The site on this target, a RimJ/RimL family N-acetyltransferase from Saccharothrix, poses a problem of mixed chemistry. Small alanines and bulky aromatics share a largely helical surface, with charged and polar groups around them. A binder has to cover this uneven patch while accommodating the groups that seek hydrogen bonds.

Target sequence: MEPVDLKADGFVLDQLTAADAPALLAAVDDDAIGQWLSGYRLPDERAALAFIGYRAWQWAADQRCSWVVRDEDGAIAGEVCLRDLDHHDRNALAVCWTAATHRGRGVAVAALTAALRFGFEEVGLHRVGYRHSVANHASRRVAEKCGFTFEGTLRGAELVHGVHHDLLQWSRLATD

Starting binder, a 74-residue minibinder: RYERLKRGFKKIFEEFKDVGFFDDDDLSNLEKFKEFADFQLDFMKHFASDREYEELKEFVDELYPDEDFKEYLR

Predicted starting complex, target first:
């Protein structure tokens, strides 16, 4: 797929470029992101560059739709993705994070709402799943505010830093 | 699909050049591309699924003999 920019109530959803590597590195250098999202431990700018290259590849290879979320000043406020794209069953998983500097401003809700619309209307998805640690209360609120339906608890479903976490599983359907 | 992958890969390679990723300005574009491709493959080996890694590896292997791509690197 070719990337598509989105608008999300005071935010712009667009693409990381190689020039963003220092700002991306700074944004993900955060204990809360590292606690919940193991794939975002970037040790240096070269790793941030590789990550940016990987996101661009995933778009082109139909593997993941990803957007950096920017505020009105162009600063990185977070990221939202539709991952694990299954074009046969027309489903994906949503993932997002909010930069520490932008927490409590509705970034994740706004970004995920725009990404869901794109997934249903442009990609033709039927289902988008959303998972988070039981202990991640902010993500629970995001799921509720975005109109996700609770489906259950996935026992010991994710290993992060040597600890298995129970995940809450949510979904939205195109018909909802 | 192959032409979309090639366009995307060229774009990000040019961005890497623009931000000074390559330390040695005497490198040819082919040498720079080899460093870039190896760097992306190494990252994906550690951060991506085996299937994602193999897909990139297969694409890169197809790209080296591509005559239009060789011309782009000249």
């Amino acid at each position: 797929m070719e990337p598509v920019d989105l608008k999300a109530d005071g935010f712009v959803l667009d693409q990381l470029t190689a020039a963003d590597a220092p700002a991306l590195l700074a944004a993900v250098d955060d204990d809360a992101i590292g606690q919940w999202l193991s794939g975002y431990r970037l040790p240096d700018e070269r790793a941030a560059l590789a990550f940016i290259g990987y996101r661009a590849w995933q778009w082109a290879a139909d593997q993941r739709c990803s957007w950096v979320v920017r505020d009105e000043d162009g600063a990185i406020a977070g990221e939202v993705c539709l991952r694990d794209l299954d074009h046969h069953d027309r489903n994906a998983l949503a993932v997002c994070w909010t930069a520490a500097t932008h927490r409590g401003r509705g970034v994740a809700v706004a970004a995920l709402t725009a990404a869901l619309r794109f997934g249903f209307e442009e990609v033709g998805l039927h289902r988008v799943g959303y998972r988070h640690s039981v202990a991640n209360h902010a993500s629970r609120r995001v799921a509720e505010k975005c109109g996700f339906t609770f489906e259950g608890t996935l026992r010991g479903a994710e290993l992060v830093h040597g600890v298995h976490h129970d995940l809450l599983q949510w979904s939205r359907l195109a018909t909802d | 699909r192959y032409e979309r992958l090639k366009r995307g890969f060229k774009k990000i390679f040019e961005e890497f050049k623009d931000v000074g990723f390559f330390d040695d300005d005497d490198l040819s574009n082919l040498e720079k591309f080899k460093e870039f491709a190896d760097f992306q493959l190494d990252f994906m080996k550690h951060f991506a699924s085996d299937r994602e890694y193999e897909e990139l590896k297969e694409f890169v292997d197809e790209l080296y003999p591509d005559e239009d791509f060789k011309e782009y690197l000249r």

All structures and effects on binding here are a prediction model's estimates, not measurements. Each step modifies the parent sequence, the best design so far, and every replacement is in the binder.

## Step 1: E15M + F16N + F59L

Binder Glu15 rests on target Thr17 and hydrogen-bonds to the Ala18 backbone, while Phe16 covers target Leu49 and Phe59 meets target Trp57. For the target, this combination is predicted to be strongly unfavorable. Met15 touches Thr17, Ala18 and Ile52 without the hydrogen bond, Asn16 only grazes Leu49, and Leu59 keeps Trp57. The lost bond and reduced nonpolar cover may both matter.

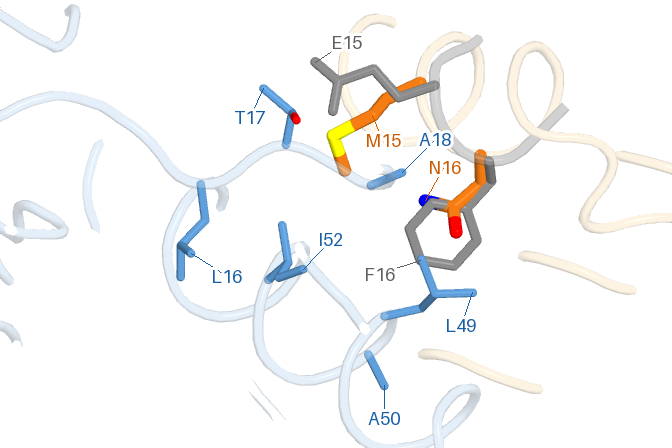
E15M and F16N near target Thr17, Ala18, Leu49 and Ile52, with old side chains gray, new ones orange and target residues blue. Only one of the repeated predictions is pictured each time, with dashes for its possible hydrogen bonds; the discussion ignores those that don't recur across predictions.

## Step 2: E15Q

Glu15, the binder's link to target Thr17 and the Ala18 backbone, changes alone. Upon E15Q, the modelled complex forms about as readily. Gln15 keeps both interactions, suggesting that the charge is dispensable. The parent sequence stays.

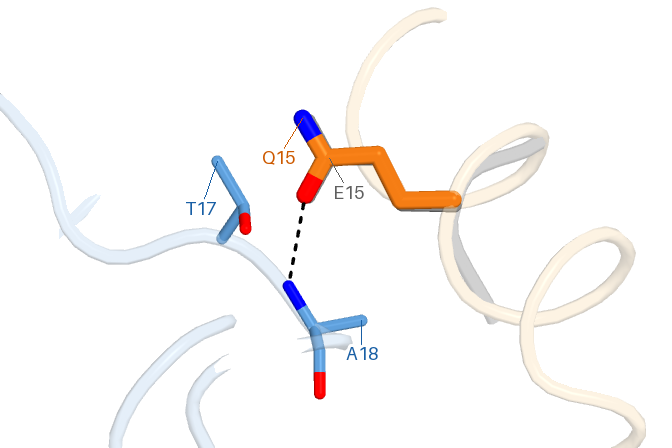
E15Q beside target Thr17 and Ala18.

## Step 3: G8S

Gly8, in the binder's first helix, has no steady target contact. According to the prediction, G8S makes the binder better at holding the target. Ser8 brushes target Ala56 and Ala60. Binder Arg4 gains contact with Ala60, and Ile12 shifts from target Gly53 to Ala56. A small side chain may fill a gap or steady the helix. G8S enters the parent sequence.

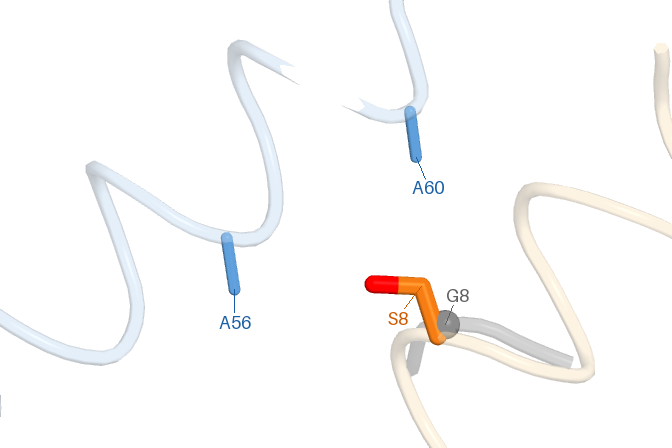
G8S beside target Ala56 and Ala60.

## Step 4: V19T + F39Y + F59N

Binder Val19 lies against target Ala18 and Ala19, Phe39 against Arg46 and Ala50, and Phe59 against Trp57. Relative to the parent sequence, these replacements sharply lower predicted affinity. Tyr39 adds target Ala47, but Thr19 only skims Leu49 and Asn59 loses contact. Binder Leu5 and Met44 also leave Trp57, so exposure of that indole is a plausible cost.

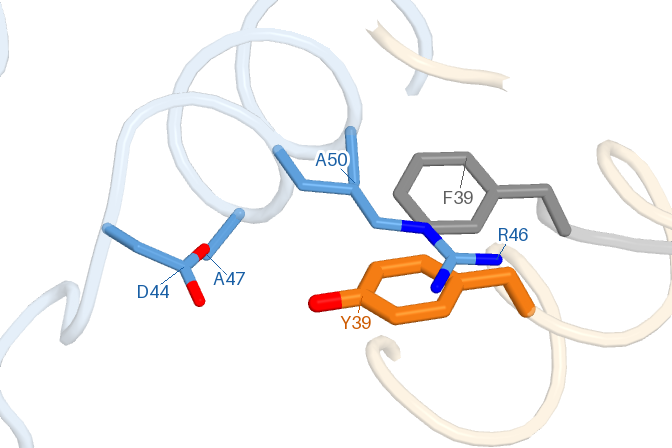
F39Y near target Arg46, Ala47 and Ala50.

## Step 5: F39E

Phe39, in the binder's second helix, leans on target Arg46 and Ala50. The computed effect of F39E on binding is negligible. Glu39 forms a salt bridge with Arg46, which may compensate for the lost ring. The replacement is not kept.

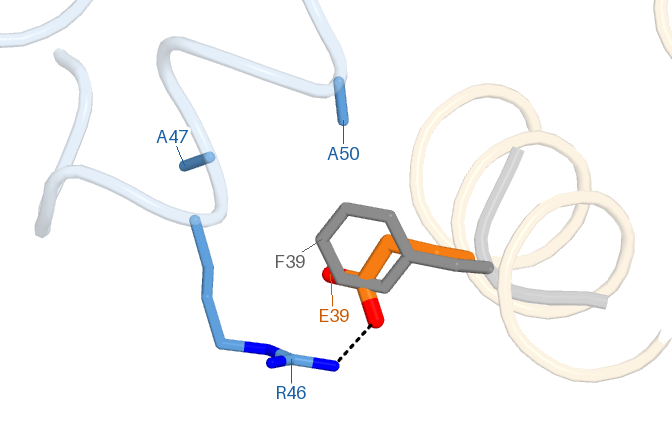
F39E near target Arg46 and Ala50.

## Step 6: R1H + E15L + F21W

Binder Arg1 grazes target Ala61 and Asp62, Glu15 holds Thr17 and Ala18, and Phe21 covers Arg46 and Leu49. Upon these replacements, the modelled complex forms much less readily. Trp21 adds a hydrogen bond to the Arg46 backbone, but Leu15 loses its bond to Ala18 and His1 makes no steady contact. Binder Arg4 also stops packing against target Met1, Glu2 and Ala60. Losses along the first helix probably outweigh the new bond.

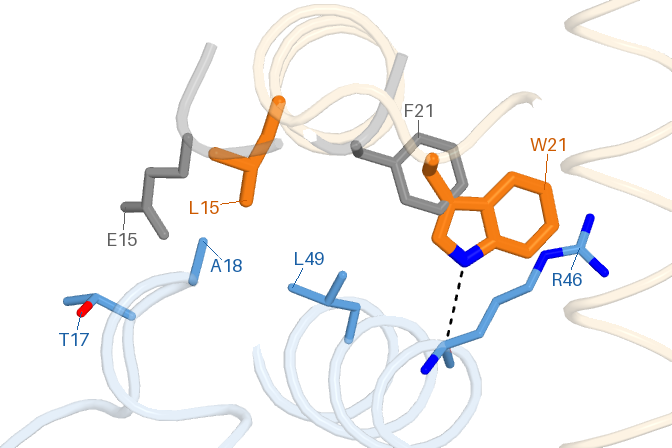
F21W and E15L near target Thr17, Ala18, Arg46 and Leu49.

## Step 7: I12W + F21W + F43V

Binder Ile12 touches target Ala56, Phe21 covers Arg46 and Leu49, and Phe43 spans Ala50, Phe51 and Tyr54. The prediction makes this variant far worse at holding the target. Trp12 extends to target Thr17 and Ala18, from which binder Glu15 detaches. Trp21 keeps the old partners, while Val43 reaches only target Ala47 and Ala50. Crowding at position 12 and lost aromatic contact at 43 are both plausible causes.

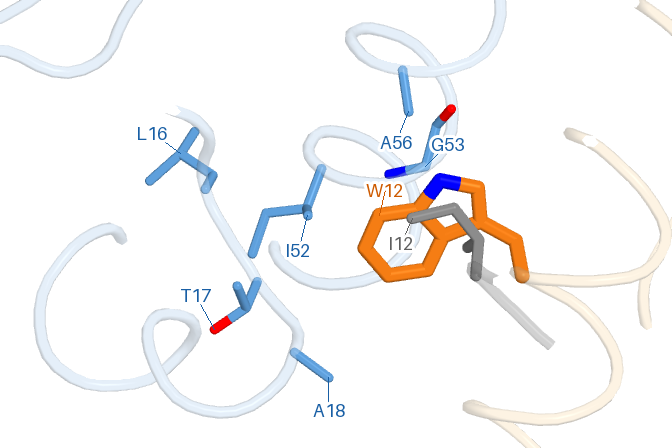
I12W among target Thr17, Ala18, Ile52, Gly53 and Ala56.

## Step 8: R1E + F39Y + E52I

Binder Arg1 skims target Ala61 and Asp62, and Phe39 meets Arg46 and Ala50. Glu52 hydrogen-bonds to target Tyr54 and Gln58 and touches Gln63. Against the parent sequence, the combination lowers expected affinity. Glu1 has no steady partner, Tyr39 preserves the ring's contacts, and Ile52 retains only Gln63. Isoleucine's inability to replace the hydrogen bonds may account for the decline.

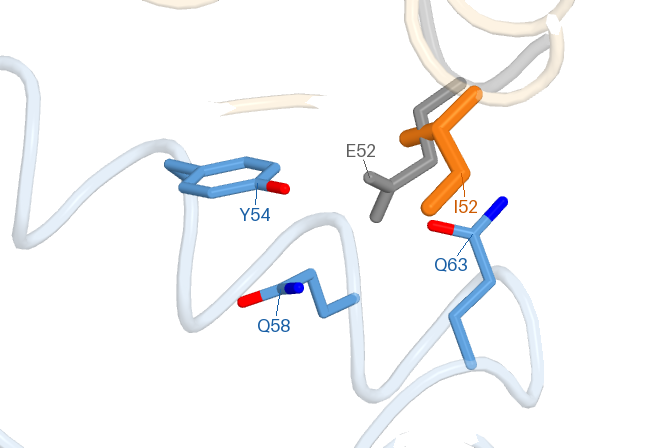
E52I near target Tyr54, Gln58 and Gln63.

## Step 9: R1M + M44F + F47N

Binder Arg1 lightly touches target Ala61 and Asp62, Met44 lies on Tyr54 and Trp57, and Phe47 just reaches Tyr54. The predicted effect on binding is favorable. Binder Met1 settles against Ala61, Phe44 keeps both aromatic partners, and Asn47 remains marginal. A rigid ring may suit those aromatics better than flexible methionine, but no replacement can be credited individually. All three join the parent sequence.

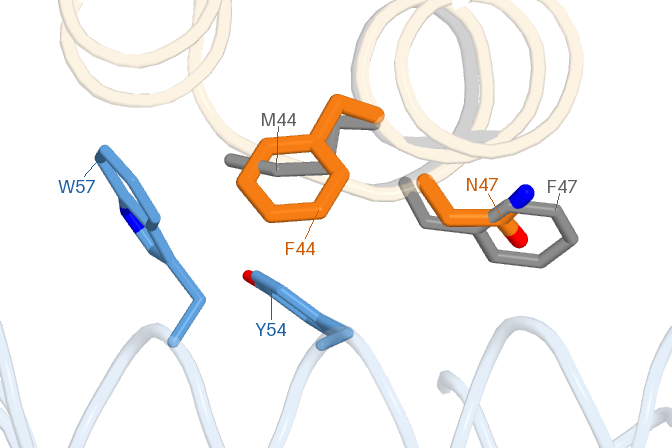
M44F and F47N beside target Tyr54 and Trp57.

## Step 10: F16L + F39E + E55G

Binder Phe16 covers target Leu49, Phe39 rests on Arg46 and Ala50, and Glu55 hydrogen-bonds to Gln63. With these replacements, the computed complex forms far less readily. Leu16 still meets Leu49, Glu39 pairs with Arg46, and Gly55 gives up the bond, only grazing target Trp57. F39E alone is neutral on an earlier parent, so suspicion falls on the smaller residue at 16 and the helix-weakening glycine.

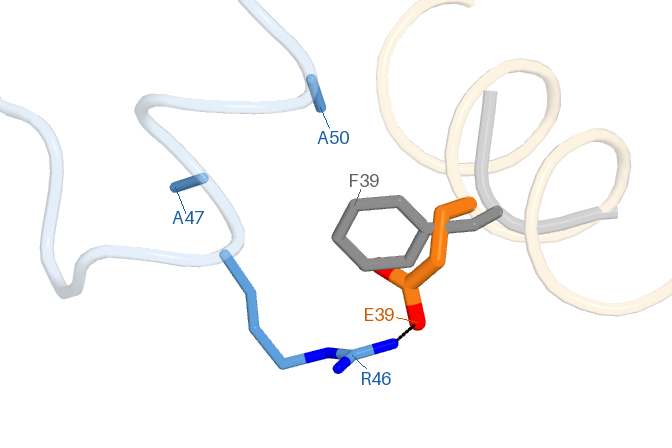
F39E near target Arg46, Ala47 and Ala50.

## Step 11: R4W

Binder Arg4 lies against target Met1, Glu2 and Ala60, hydrogen-bonds to the Ala60 backbone and forms a salt bridge with Asp62. According to the prediction, R4W makes the binder worse at holding the target. Trp4 retains only target Met1 and Glu2, and the binder's own Met1 leaves Ala61. Arginine's charge and reach appear to matter here.

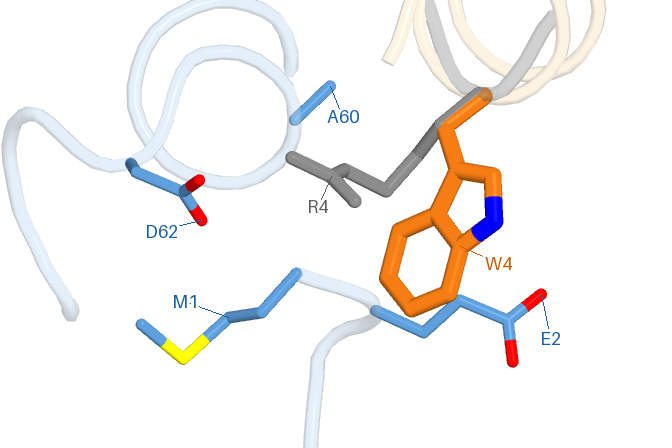
R4W near target Met1, Glu2, Ala60 and Asp62.

## Step 12: F59L

Phe59, in the binder's third helix, contacts target Trp57. F59L keeps predicted affinity near that of the parent sequence. Leu59 only brushes the indole, but binder Glu55 now rests against it, perhaps compensating. This suggests that the decline in step 1 owes more to positions 15 and 16. Phe59 stays.

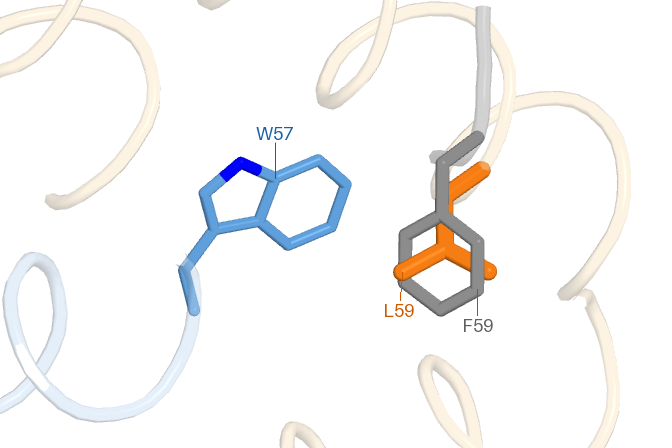
F59L beside target Trp57.

## Step 13: M1N + F43Y + N47I

Binder Met1 sits on target Ala61, Phe43 spans Ala50, Phe51 and Tyr54, and Asn47 grazes Tyr54. Together, the replacements are computed to be unfavorable for binding. Tyr43 and Ile47 keep their predecessors' contacts, while Asn1 merely skims target Ala60. Losing Ala61 may contribute, but the contacts offer little further explanation.

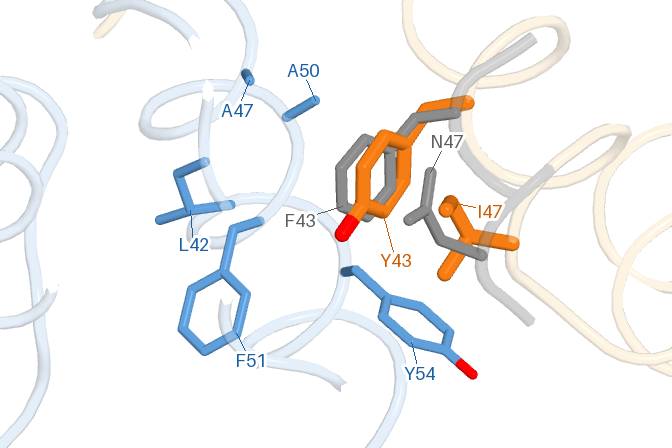
F43Y and N47I near target Ala50, Phe51 and Tyr54.

## Step 14: R7H

Binder Arg7 forms a salt bridge with target Glu2. Upon R7H, the complex is predicted to form about as readily. His7 hardly reaches Glu2, so the bridge seems to contribute little, perhaps because water competes for it. Arg7 stays.

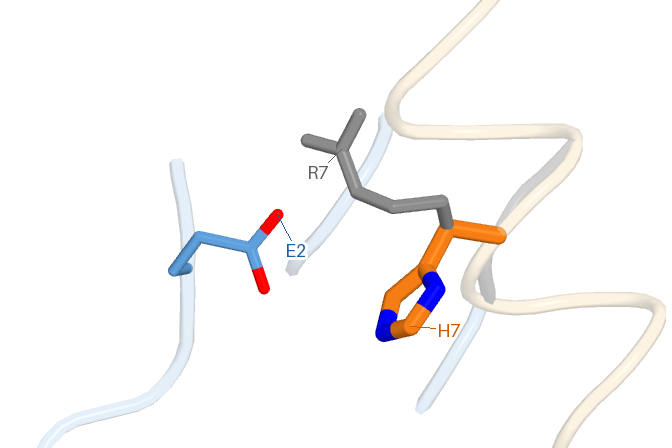
R7H beside target Glu2.

## Step 15: F9V + A48Y + E52Y

Binder Phe9 brushes target Trp57, Ala48 touches Tyr54, and Glu52 bonds to Tyr54 and Gln58. In the prediction, this variant is much worse at holding the target. Val9 loses contact, Tyr48 stays on Tyr54, and Tyr52 touches only target Gln63. Binder Phe43 also leaves Tyr54. The added rings may disrupt both packing and hydrogen bonding around that tyrosine.

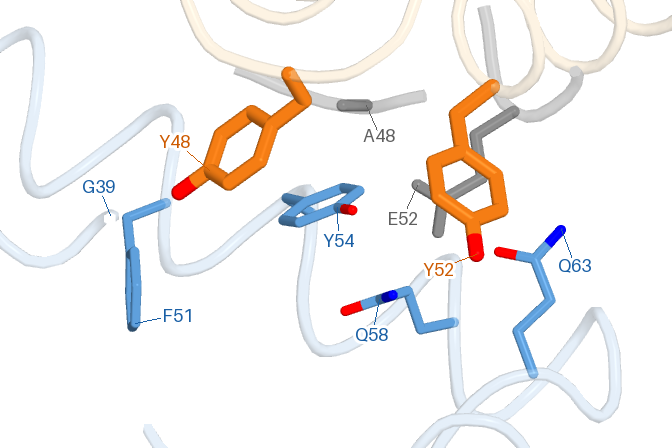
E52Y and A48Y near target Tyr54, Gln58 and Gln63.

## Step 16: R4G + E52M + F59Y

Binder Arg4 engages target Met1, Glu2, Ala60 and Asp62, Glu52 bonds to Tyr54 and Gln58, and Phe59 meets Trp57. Compared with the parent sequence, these replacements greatly lower modelled affinity. Gly4 barely reaches Glu2 and Ala60, Met52 touches only target Gln63, and Tyr59 disengages. Binder Glu55 loses its Gln63 bond too. Removing polar anchors from two helices probably contributes.

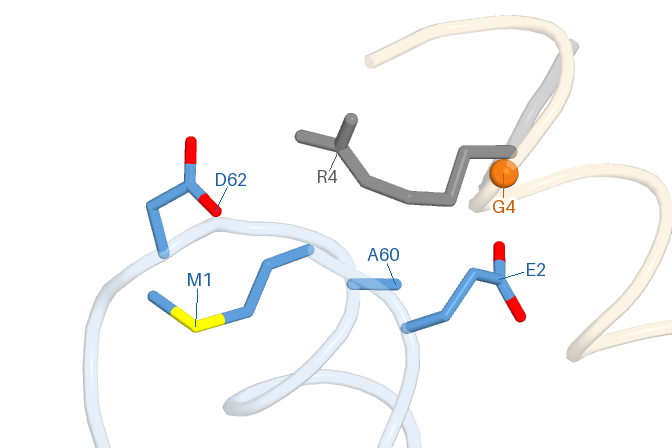
R4G near target Met1, Glu2, Ala60 and Asp62.

## Step 17: R4Y + S8F + F44Y

Binder Arg4 bonds to target Ala60 and Asp62, Ser8 skims Ala56, Trp57 and Ala60, and Phe44 lies on Tyr54 and Trp57. The predicted effect on binding is strongly unfavorable. Tyr4 bonds to the backbone of target Met1 and Glu2, Phe8 packs against Pro3, Ala56 and Ala60, and Tyr44 adds a bond to the Tyr54 backbone. However, the Asp62 salt bridge disappears, and binder Met1 and Leu5 leave target Ala61. The added bulk may push the start of the first helix away.

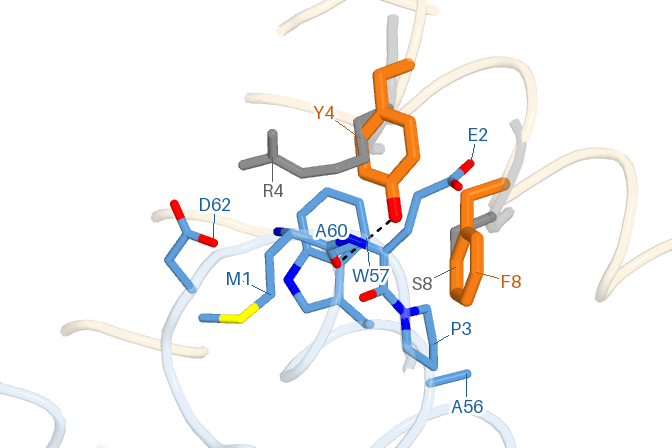
R4Y and S8F near target Met1, Glu2, Pro3, Ala56, Ala60 and Asp62.

## What the predictions favor

The best design comes from step 9 and carries R1M + G8S + M44F + F47N. It is predicted to bind better than the start, with a confidently modelled interface.

Final sequence: MYERLKRSFKKIFEEFKDVGFFDDDDLSNLEKFKEFADFQLDFFKHNASDREYEELKEFVDELYPDEDFKEYLR

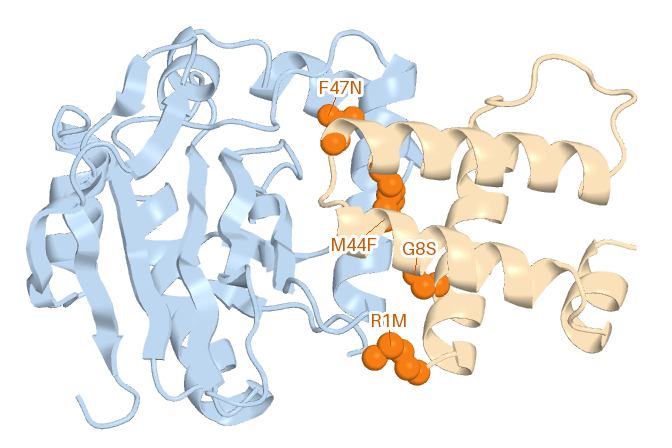
The final complex, with the target pale blue, the binder pale orange and side chains that differ from the start as orange spheres.

The predictions favor nonpolar cover along the target helix. Binder Phe16 and Phe21 cover target Leu49, Phe43 and Phe44 meet its aromatics, and Leu5, Leu56 and Phe59 surround its Trp57. Opposite target Ala56 and Ala60, a small serine at binder position 8 is preferred to glycine.

Around this patch, they favor polar anchors: binder Arg4 for target Ala60 and Asp62, glutamate or glutamine at 15 for the Ala18 backbone, and Glu52 for Tyr54 and Gln58. Glu55 supplies a further bond to target Gln63. Of these, only positions 4 and 15 are tested alone. Binder positions 7, 39 and 59 tolerate histidine, glutamate and leucine, respectively.

The predictions discourage trading those anchors for hydrophobic side chains or glycine. Large rings at binder positions 8 and 12 also appear only in poorer combinations, where their new contacts come with the loss of existing ones.